# Side-chain swaps in a nanobody against a HigB family toxin

The target was a bacterial HigB family toxin from a type II toxin-antitoxin system.

Target sequence: MRVISKRPLRDFWQRHPEARPALEDWFRKASAVQAHSFAQLRETFGSADYVDGFTLFDVGGNRYRIAAVVHYDGQRLYVRQVMTHAEYDRNHWRRA

Starting nanobody, numbered sequentially along its chain: QVQLQESGGGLVQAGGSLRLSCAASGSDSIILIIGWYRQAPGKEREFVAGIILGVTTKYADSVKGRFTISRDNDTVYLQMNSLKPEDTAVYYCAAKAVSLDTDDPPKWYWGQGTQVTVSS

The two are predicted to dock like this:
Amino acid sequence: MRVISKRPLRDFWQRHPEARPALEDWFRKASAVQAHSFAQLRETFGSADYVDGFTLFDVGGNRYRIAAVVHYDGQRLYVRQVMTHAEYDRNHWRRA
Amino acid sequence: QVQLQESGGGLVQAGGSLRLSCAASGSDSIILIIGWYRQAPGKEREFVAGIILGVTTKYADSVKGRFTISRDNDTVYLQMNSLKPEDTAVYYCAAKAVSLDTDDPPKWYWGQGTQVTVSS
Repeated sequence: MRVISKRPLRDFWQRHPEARPALEDWFRKASAVQAHSFAQLRETFGSADYVDGFTLFDVGGNRYRIAAVVHYDGQRLYVRQVMTHAEYDRNHWRRA
Repeated sequence: QVQLQESGGGLVQAGGSLRLSCAASGSDSIILIIGWYRQAPGKEREFVAGIILGVTTKYADSVKGRFTISRDNDTVYLQMNSLKPEDTAVYYCAAKAVSLDTDDPPKWYWGQGTQVTVSS
């Protein structure tokens, strides 16, 4: 899928440099995947979840989360927010 | 920008072994694919071996079972065993990468090449 955009990933690992390898690995997998449904997406991202129109990815084990909007027809993945586990637990990302 | 530096080429007798190294750098880019191509005199450049990072490895049929590609952080290796005279070529490291600074499509980057000569 086409990942839009790389900016949220870069901004996050500038604040959290240790996250960069895991986020780059996620970007590679997301860029290579050809899923046409959430079920097919889970074949590559087994721990992915769907909440309130967002697709949530676990990255670096349980250390980070990516909230995205996936358009399967267009093969596009819009990165909305990259979070630590603690930030995700506060549910602030849902208000966007 | 991705910069690629090959090393480990040389002269070896048939049946011998060599190990090529490729040091990749470029903090402003994400590498998607990295691998090796070769070009013998008077021939077109051909694929040898590659890593689709986080996905799989691939080999040309002519080297399968004799060559092994591997990666350790930012360095990619090509272990070449049971070398034959037809393996004589300039070996190029190549990478496909996206820039973090632009929305441009992925671009290919090439090293300078290292000569491998296999004598009878």

All structures and binding outcomes here were predicted by computation, and none was checked by experiment.

## Ile30Tyr and Leu100Tyr

The starting nanobody served as the first template. Its Ile30, in CDR1, lay against target Glu24, Phe27 and Arg28, while Leu100, in CDR3, touched target Lys6 and Trp13 and made a backbone hydrogen bond to Arg10. Both became tyrosine.

Predicted binding was greatly reduced, and no reliable pose emerged. One or both sites may have lacked room for an aromatic ring.

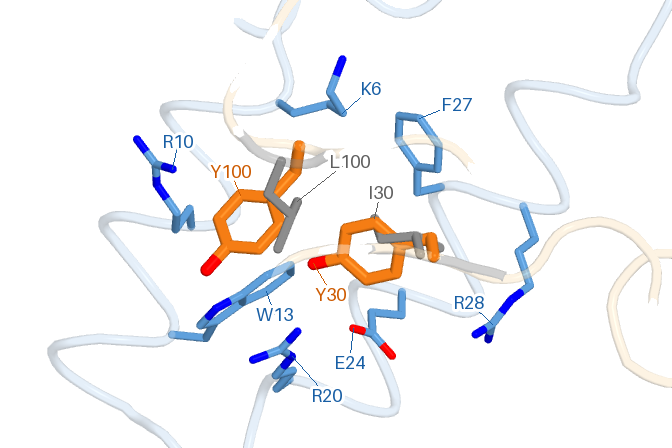
Ile30Tyr and Leu100Tyr are overlaid on the template's pose near target Lys6, Trp13 and Phe27, with old side chains gray, new ones orange and target residues blue. Each close-up shows one of several predicted models, with close polar atoms joined by dashes; the description keeps to bonds found in a majority of the models.

## Ile31Arg and Leu53Phe

Ile31 in CDR1 formed a backbone hydrogen bond to target Arg28, and Leu53 in CDR2 rested against the same arginine. Swapped to arginine and phenylalanine respectively, they gave a mutant that badly underperformed in silico and could not be placed with confidence. A positive charge near target Arg28 may have been repelled, although the swaps were not separated here.

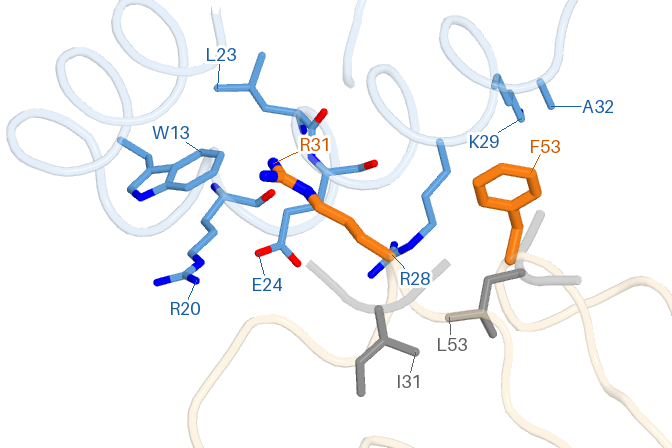
Ile31Arg and Leu53Phe are overlaid on the template's pose near target Arg20, Glu24 and Arg28.

## Ile31Phe and Asp103Gly

This mutant put phenylalanine in place of Ile31, the backbone partner of target Arg28, and glycine in place of CDR3's Asp103, which formed a salt bridge with target Lys6.

By the model, it was far less likely to bind, and its position on the toxin was uncertain. Glycine removed a complementary charge and could have loosened the loop, but the new ring might also have interfered.

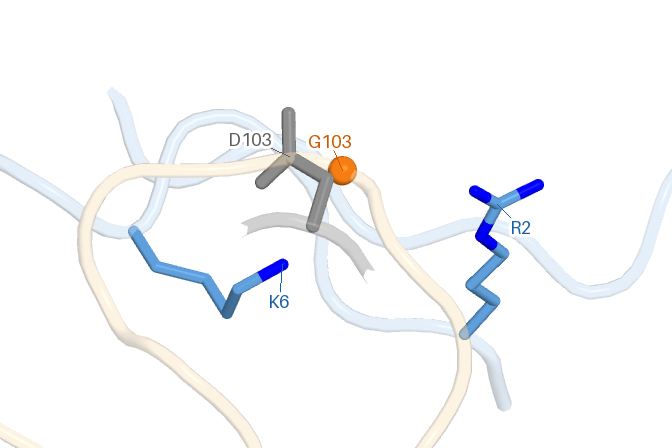
Asp103Gly is shown with target Arg2 and Lys6.

## Gly54Pro

Gly54 in CDR2 only grazed target Asp25 and Lys29. With proline there, predicted binding improved, and the mutant became the template.

Pro54 packed against target Asp25. In CDR1, Ser29 gained a backbone hydrogen bond to target Arg20, and Ile30 traded contact with target Arg28 for Trp13. Proline restricts the backbone and adds a small nonpolar surface, so it plausibly steadied CDR2 against the target helix.

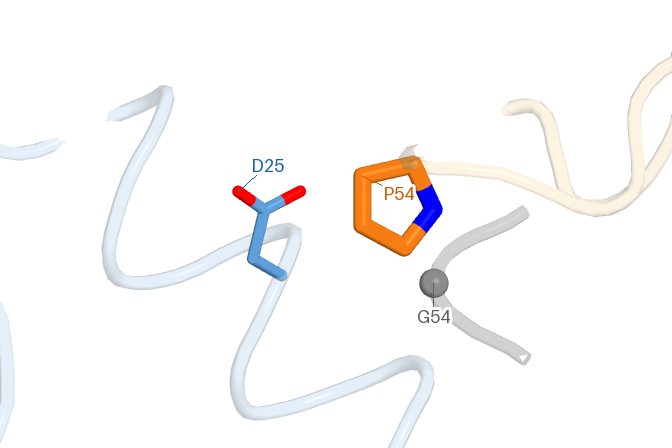
Gly54Pro is shown beside target Asp25.

## Pro54Thr and Ser99Pro

The new Pro54, resting on target Asp25, became threonine, while Ser99 in CDR3, which scarcely reached target Lys6, became proline. Predicted binding fell sharply, leaving no dependable pose. The pair may have relaxed CDR2, forced CDR3 into an unsuitable shape, or both.

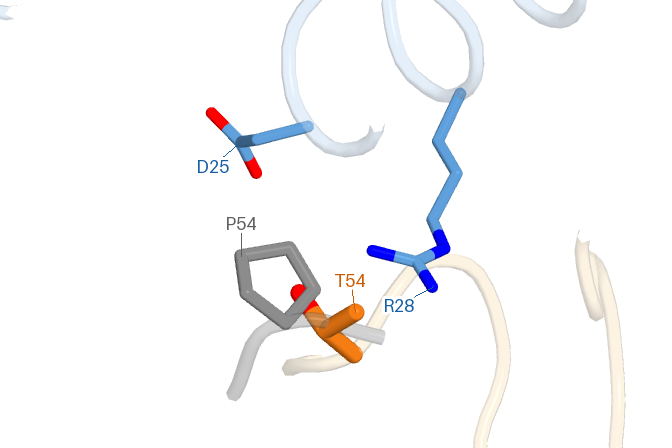
Pro54Thr is shown with target Asp25 and Arg28.

## Leu53Phe

Leu53, still lying against target Arg28, was swapped for phenylalanine alone. The mutant underperformed the template in silico.

Phe53 also packed against target Arg28, and the binder's Ile30 regained contact with that arginine. These contacts did not explain the decline.

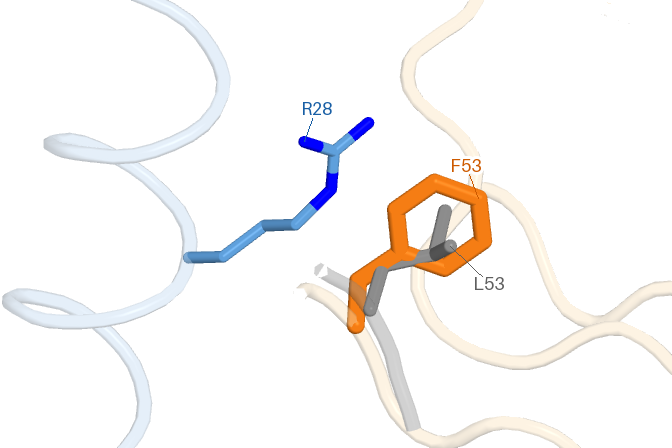
Leu53Phe is shown beside target Arg28.

## Leu53Ile and Thr102Ile

Isoleucine replaced both Leu53, the neighbor of target Arg28, and CDR3's Thr102, which made a backbone hydrogen bond to target Lys6. Predicted binding was reduced.

Ile53 kept the arginine contact, and the binder's Asp103 gained a salt bridge to target Arg2, but Ile102 only brushed target Lys6. Losing the hydrogen bond may have outweighed the gain, though the altered shape at position 53 could also have mattered.

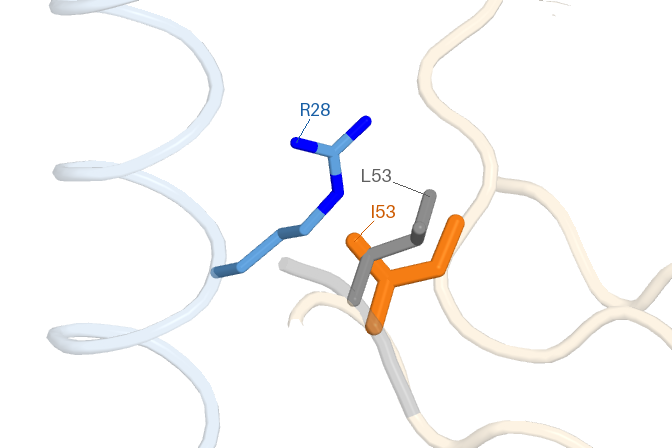
Leu53Ile is shown next to target Arg28.

## Ile31Leu and Leu53Thr

Two partners of target Arg28 changed together: Ile31, which made the backbone hydrogen bond, became leucine, and Leu53, which supplied packing, became threonine.

The model judged this mutant much less likely to bind and found no convincing arrangement. Threonine, shorter and more polar, perhaps covered the arginine poorly, or losing isoleucine's branching near the backbone reshaped CDR1.

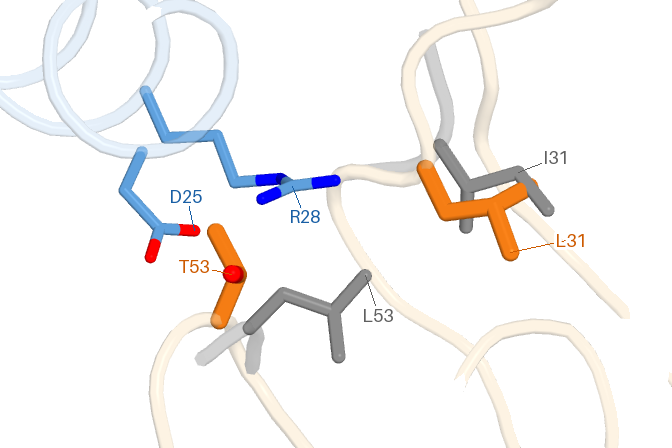
Leu53Thr and Ile31Leu are overlaid on the template's pose near target Asp25 and Arg28.

## Leu100Gln

Leu100, nestled against target Lys6 and Trp13, was swapped for glutamine. This single change greatly reduced predicted binding, and the complex could not be modelled reliably.

Glutamine is close to leucine in size but ends in a polar amide. The target's tryptophan ring and the hydrocarbon stem of its lysine therefore seemed to need a nonpolar partner.

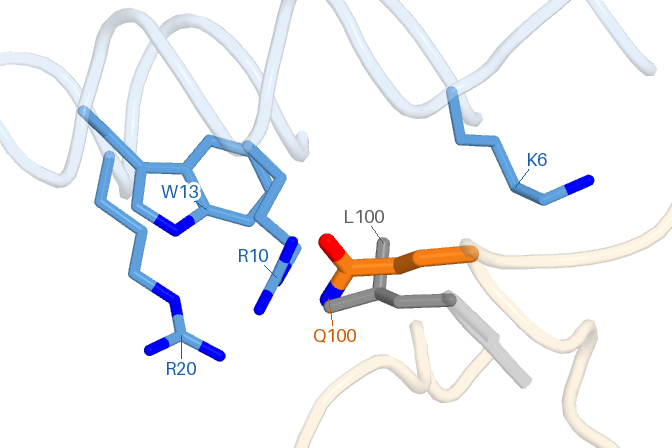
Leu100Gln is shown among target Lys6, Arg10, Trp13 and Arg20.

## Pro54Tyr and Asp101Lys

Tyrosine replaced Pro54 beside target Asp25, and lysine replaced CDR3's Asp101, which formed a salt bridge with target Arg10. The mutant underperformed by a wide margin in silico, with no trustworthy pose.

Reversing the charge probably turned attraction into repulsion. Exchanging compact proline for a bulky ring may have added to the cost.

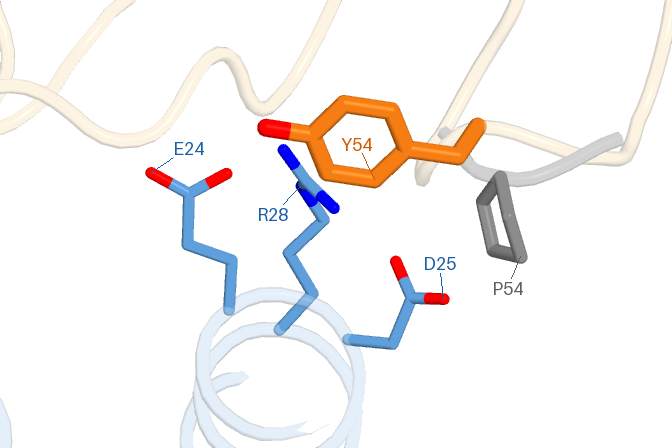
Pro54Tyr is overlaid on the template's pose near target Glu24, Asp25 and Arg28.

## Ile31Tyr and Leu32Phe

Two adjacent CDR1 residues became aromatic. Ile31, with its backbone hydrogen bond to target Arg28, became tyrosine, and Leu32, by now in only faint contact with target Phe27 and Arg28, became phenylalanine. The mutant outperformed the template in silico and replaced it, carrying Pro54 along.

Tyr31 preserved the hydrogen bond, while Phe32 packed against target Phe27, Arg28 and Ser31. The binder's Asp28 formed a salt bridge with target Arg20 as its Ser27 lost a backbone hydrogen bond to that residue. In CDR3, Val98 reached target Lys6, and Asp103 gained a backbone hydrogen bond to target Arg2. The broader side chain at position 32 plausibly filled space that leucine had left open, but the gain belonged to the pair.

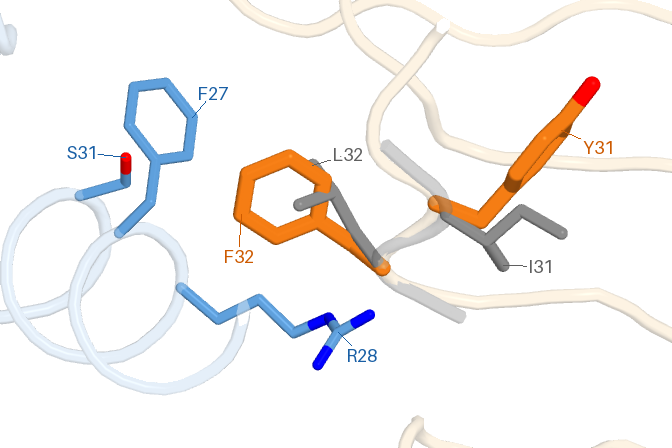
Leu32Phe and Ile31Tyr are shown with target Phe27, Arg28 and Ser31.

## Ser29Gln and Pro54Glu

In this template, Ser29 of CDR1 lightly touched target Arg20 and Glu24, and Pro54 just skimmed target Asp25 and Arg28. They became glutamine and glutamate, respectively.

Predicted binding dropped steeply, and the model could not settle on a pose. Glutamate may have been repelled by target Asp25 or left CDR2 too flexible, and glutamine may have crowded CDR1.

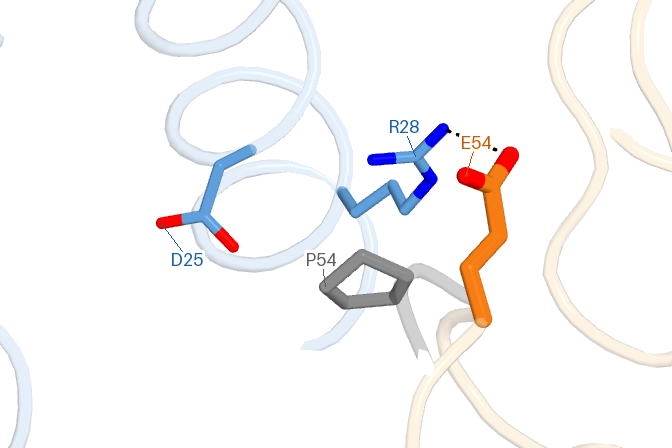
Pro54Glu is shown near target Asp25 and Arg28.

## Ser29Thr

Ser29, at the fringe of target Arg20 and Glu24, was swapped for threonine, an addition of one methyl group. By the model, the mutant was far less likely to bind.

Thr29 made a backbone hydrogen bond to target Arg20, but the binder's Asp28 lost its salt bridge to that arginine, and Leu100 lost its packing against target Arg10. The branched side chain may have shifted CDR1, disturbing contacts worth more than the one it added.

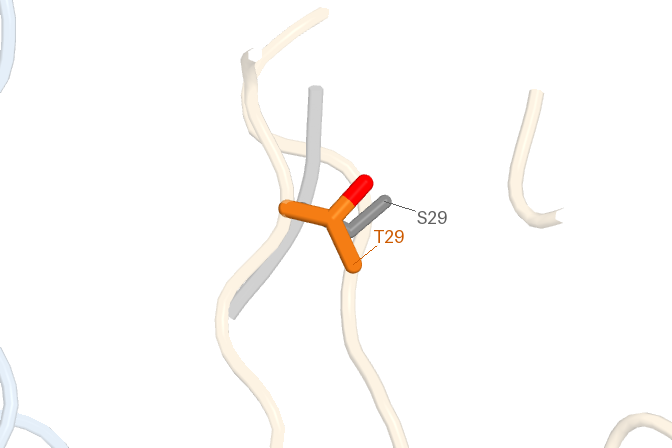
Ser29Thr is shown with no target residue close enough to be drawn.

## Leu53Phe and Val98Ala

Phenylalanine again replaced Leu53 against target Arg28, this time together with alanine in place of CDR3's Val98, which touched target Lys6 and Phe27. Predicted binding improved, and both swaps entered the template.

Each new residue kept its predecessor's partners, so the contacts offered no clear explanation. Leu53Phe alone had reduced predicted binding on an earlier template. The smaller Ala98 may have eased the fit, or the now aromatic CDR1 may have suited Phe53 better; no mutant distinguished these possibilities.

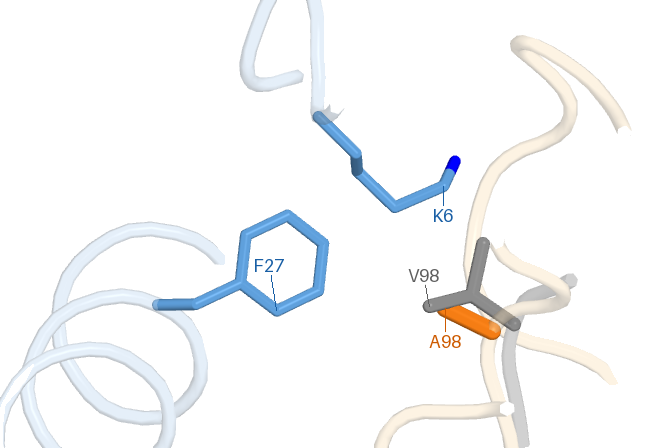
Val98Ala is shown with target Lys6 and Phe27.

## Tyr31His and Leu100Lys

Histidine replaced Tyr31, the backbone partner of target Arg28, and lysine replaced Leu100, which lay against target Lys6, Arg10 and Trp13. The mutant severely underperformed in silico and had no well-defined pose.

Lysine brought a positive charge toward two basic target residues. Like the earlier tyrosine and glutamine mutants, this suggested that position 100 favored a medium-sized nonpolar residue, although His31 could have contributed.

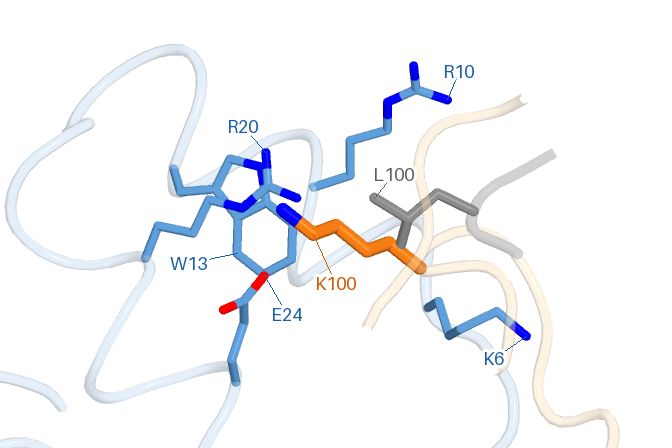
Leu100Lys is overlaid on the template's pose near target Lys6, Arg10 and Trp13.

## Asp103Glu

Asp103, which now made a backbone hydrogen bond to target Arg2, was lengthened to glutamate. Predicted binding was essentially unchanged, and the template kept aspartate.

Glu103 retained the hydrogen bond, although the binder's Leu100 lost its packing against target Arg10. With both charge and backbone contact preserved, the extra length apparently mattered little.

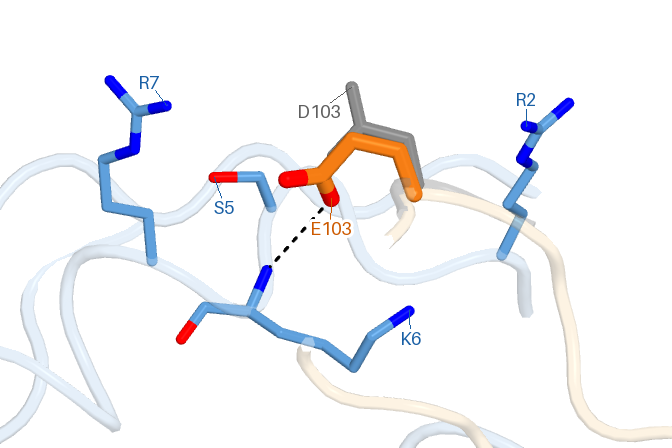
Asp103Glu is shown with target Arg2, Ser5, Lys6 and Arg7.

## Ile31Tyr, Leu32Phe, Leu53Phe, Gly54Pro and Val98Ala together

The best design carried these five swaps. It far outperformed the starting nanobody in silico, and its interface was predicted with confidence.

Final sequence: QVQLQESGGGLVQAGGSLRLSCAASGSDSIYFIIGWYRQAPGKEREFVAGIIFPVTTKYADSVKGRFTISRDNDTVYLQMNSLKPEDTAVYYCAAKAASLDTDDPPKWYWGQGTQVTVSS

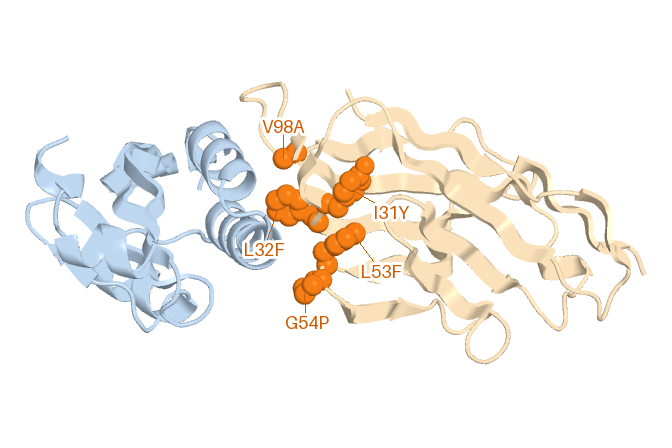
The whole final complex is shown with the target pale blue, the binder pale orange and side chains that differ from the start as orange spheres.

The predictions favored a binder that covered the target's helical Trp13 and Phe27, and the long side chains of its Lys6 and Arg28, with nonpolar residues. Ile30 and Leu100 supplied medium-sized aliphatic groups, Phe32 and Phe53 supplied rings, and a small alanine sufficed at position 98. Tyr31 and Phe32 were supported only as a pair, as were Phe53 and Ala98, whereas proline at position 54 helped on its own.

Around this core, the favored designs met basic target residues with acidic ones: binder Asp28 paired with target Arg20, and Asp101 with target Arg10. Backbone hydrogen bonds linked binder Tyr31 to target Arg28, Thr102 and Asp104 to target Lys6, and position 103, where either acid served, to target Arg2.

The clearest things to avoid, by the model, were a polar replacement for binder Leu100 and even the modest enlargement of Ser29 to threonine. Paired swaps also cautioned, less directly, against adding positive charge near the target's arginines, placing tyrosines at binder positions 30 and 100, or giving up Pro54.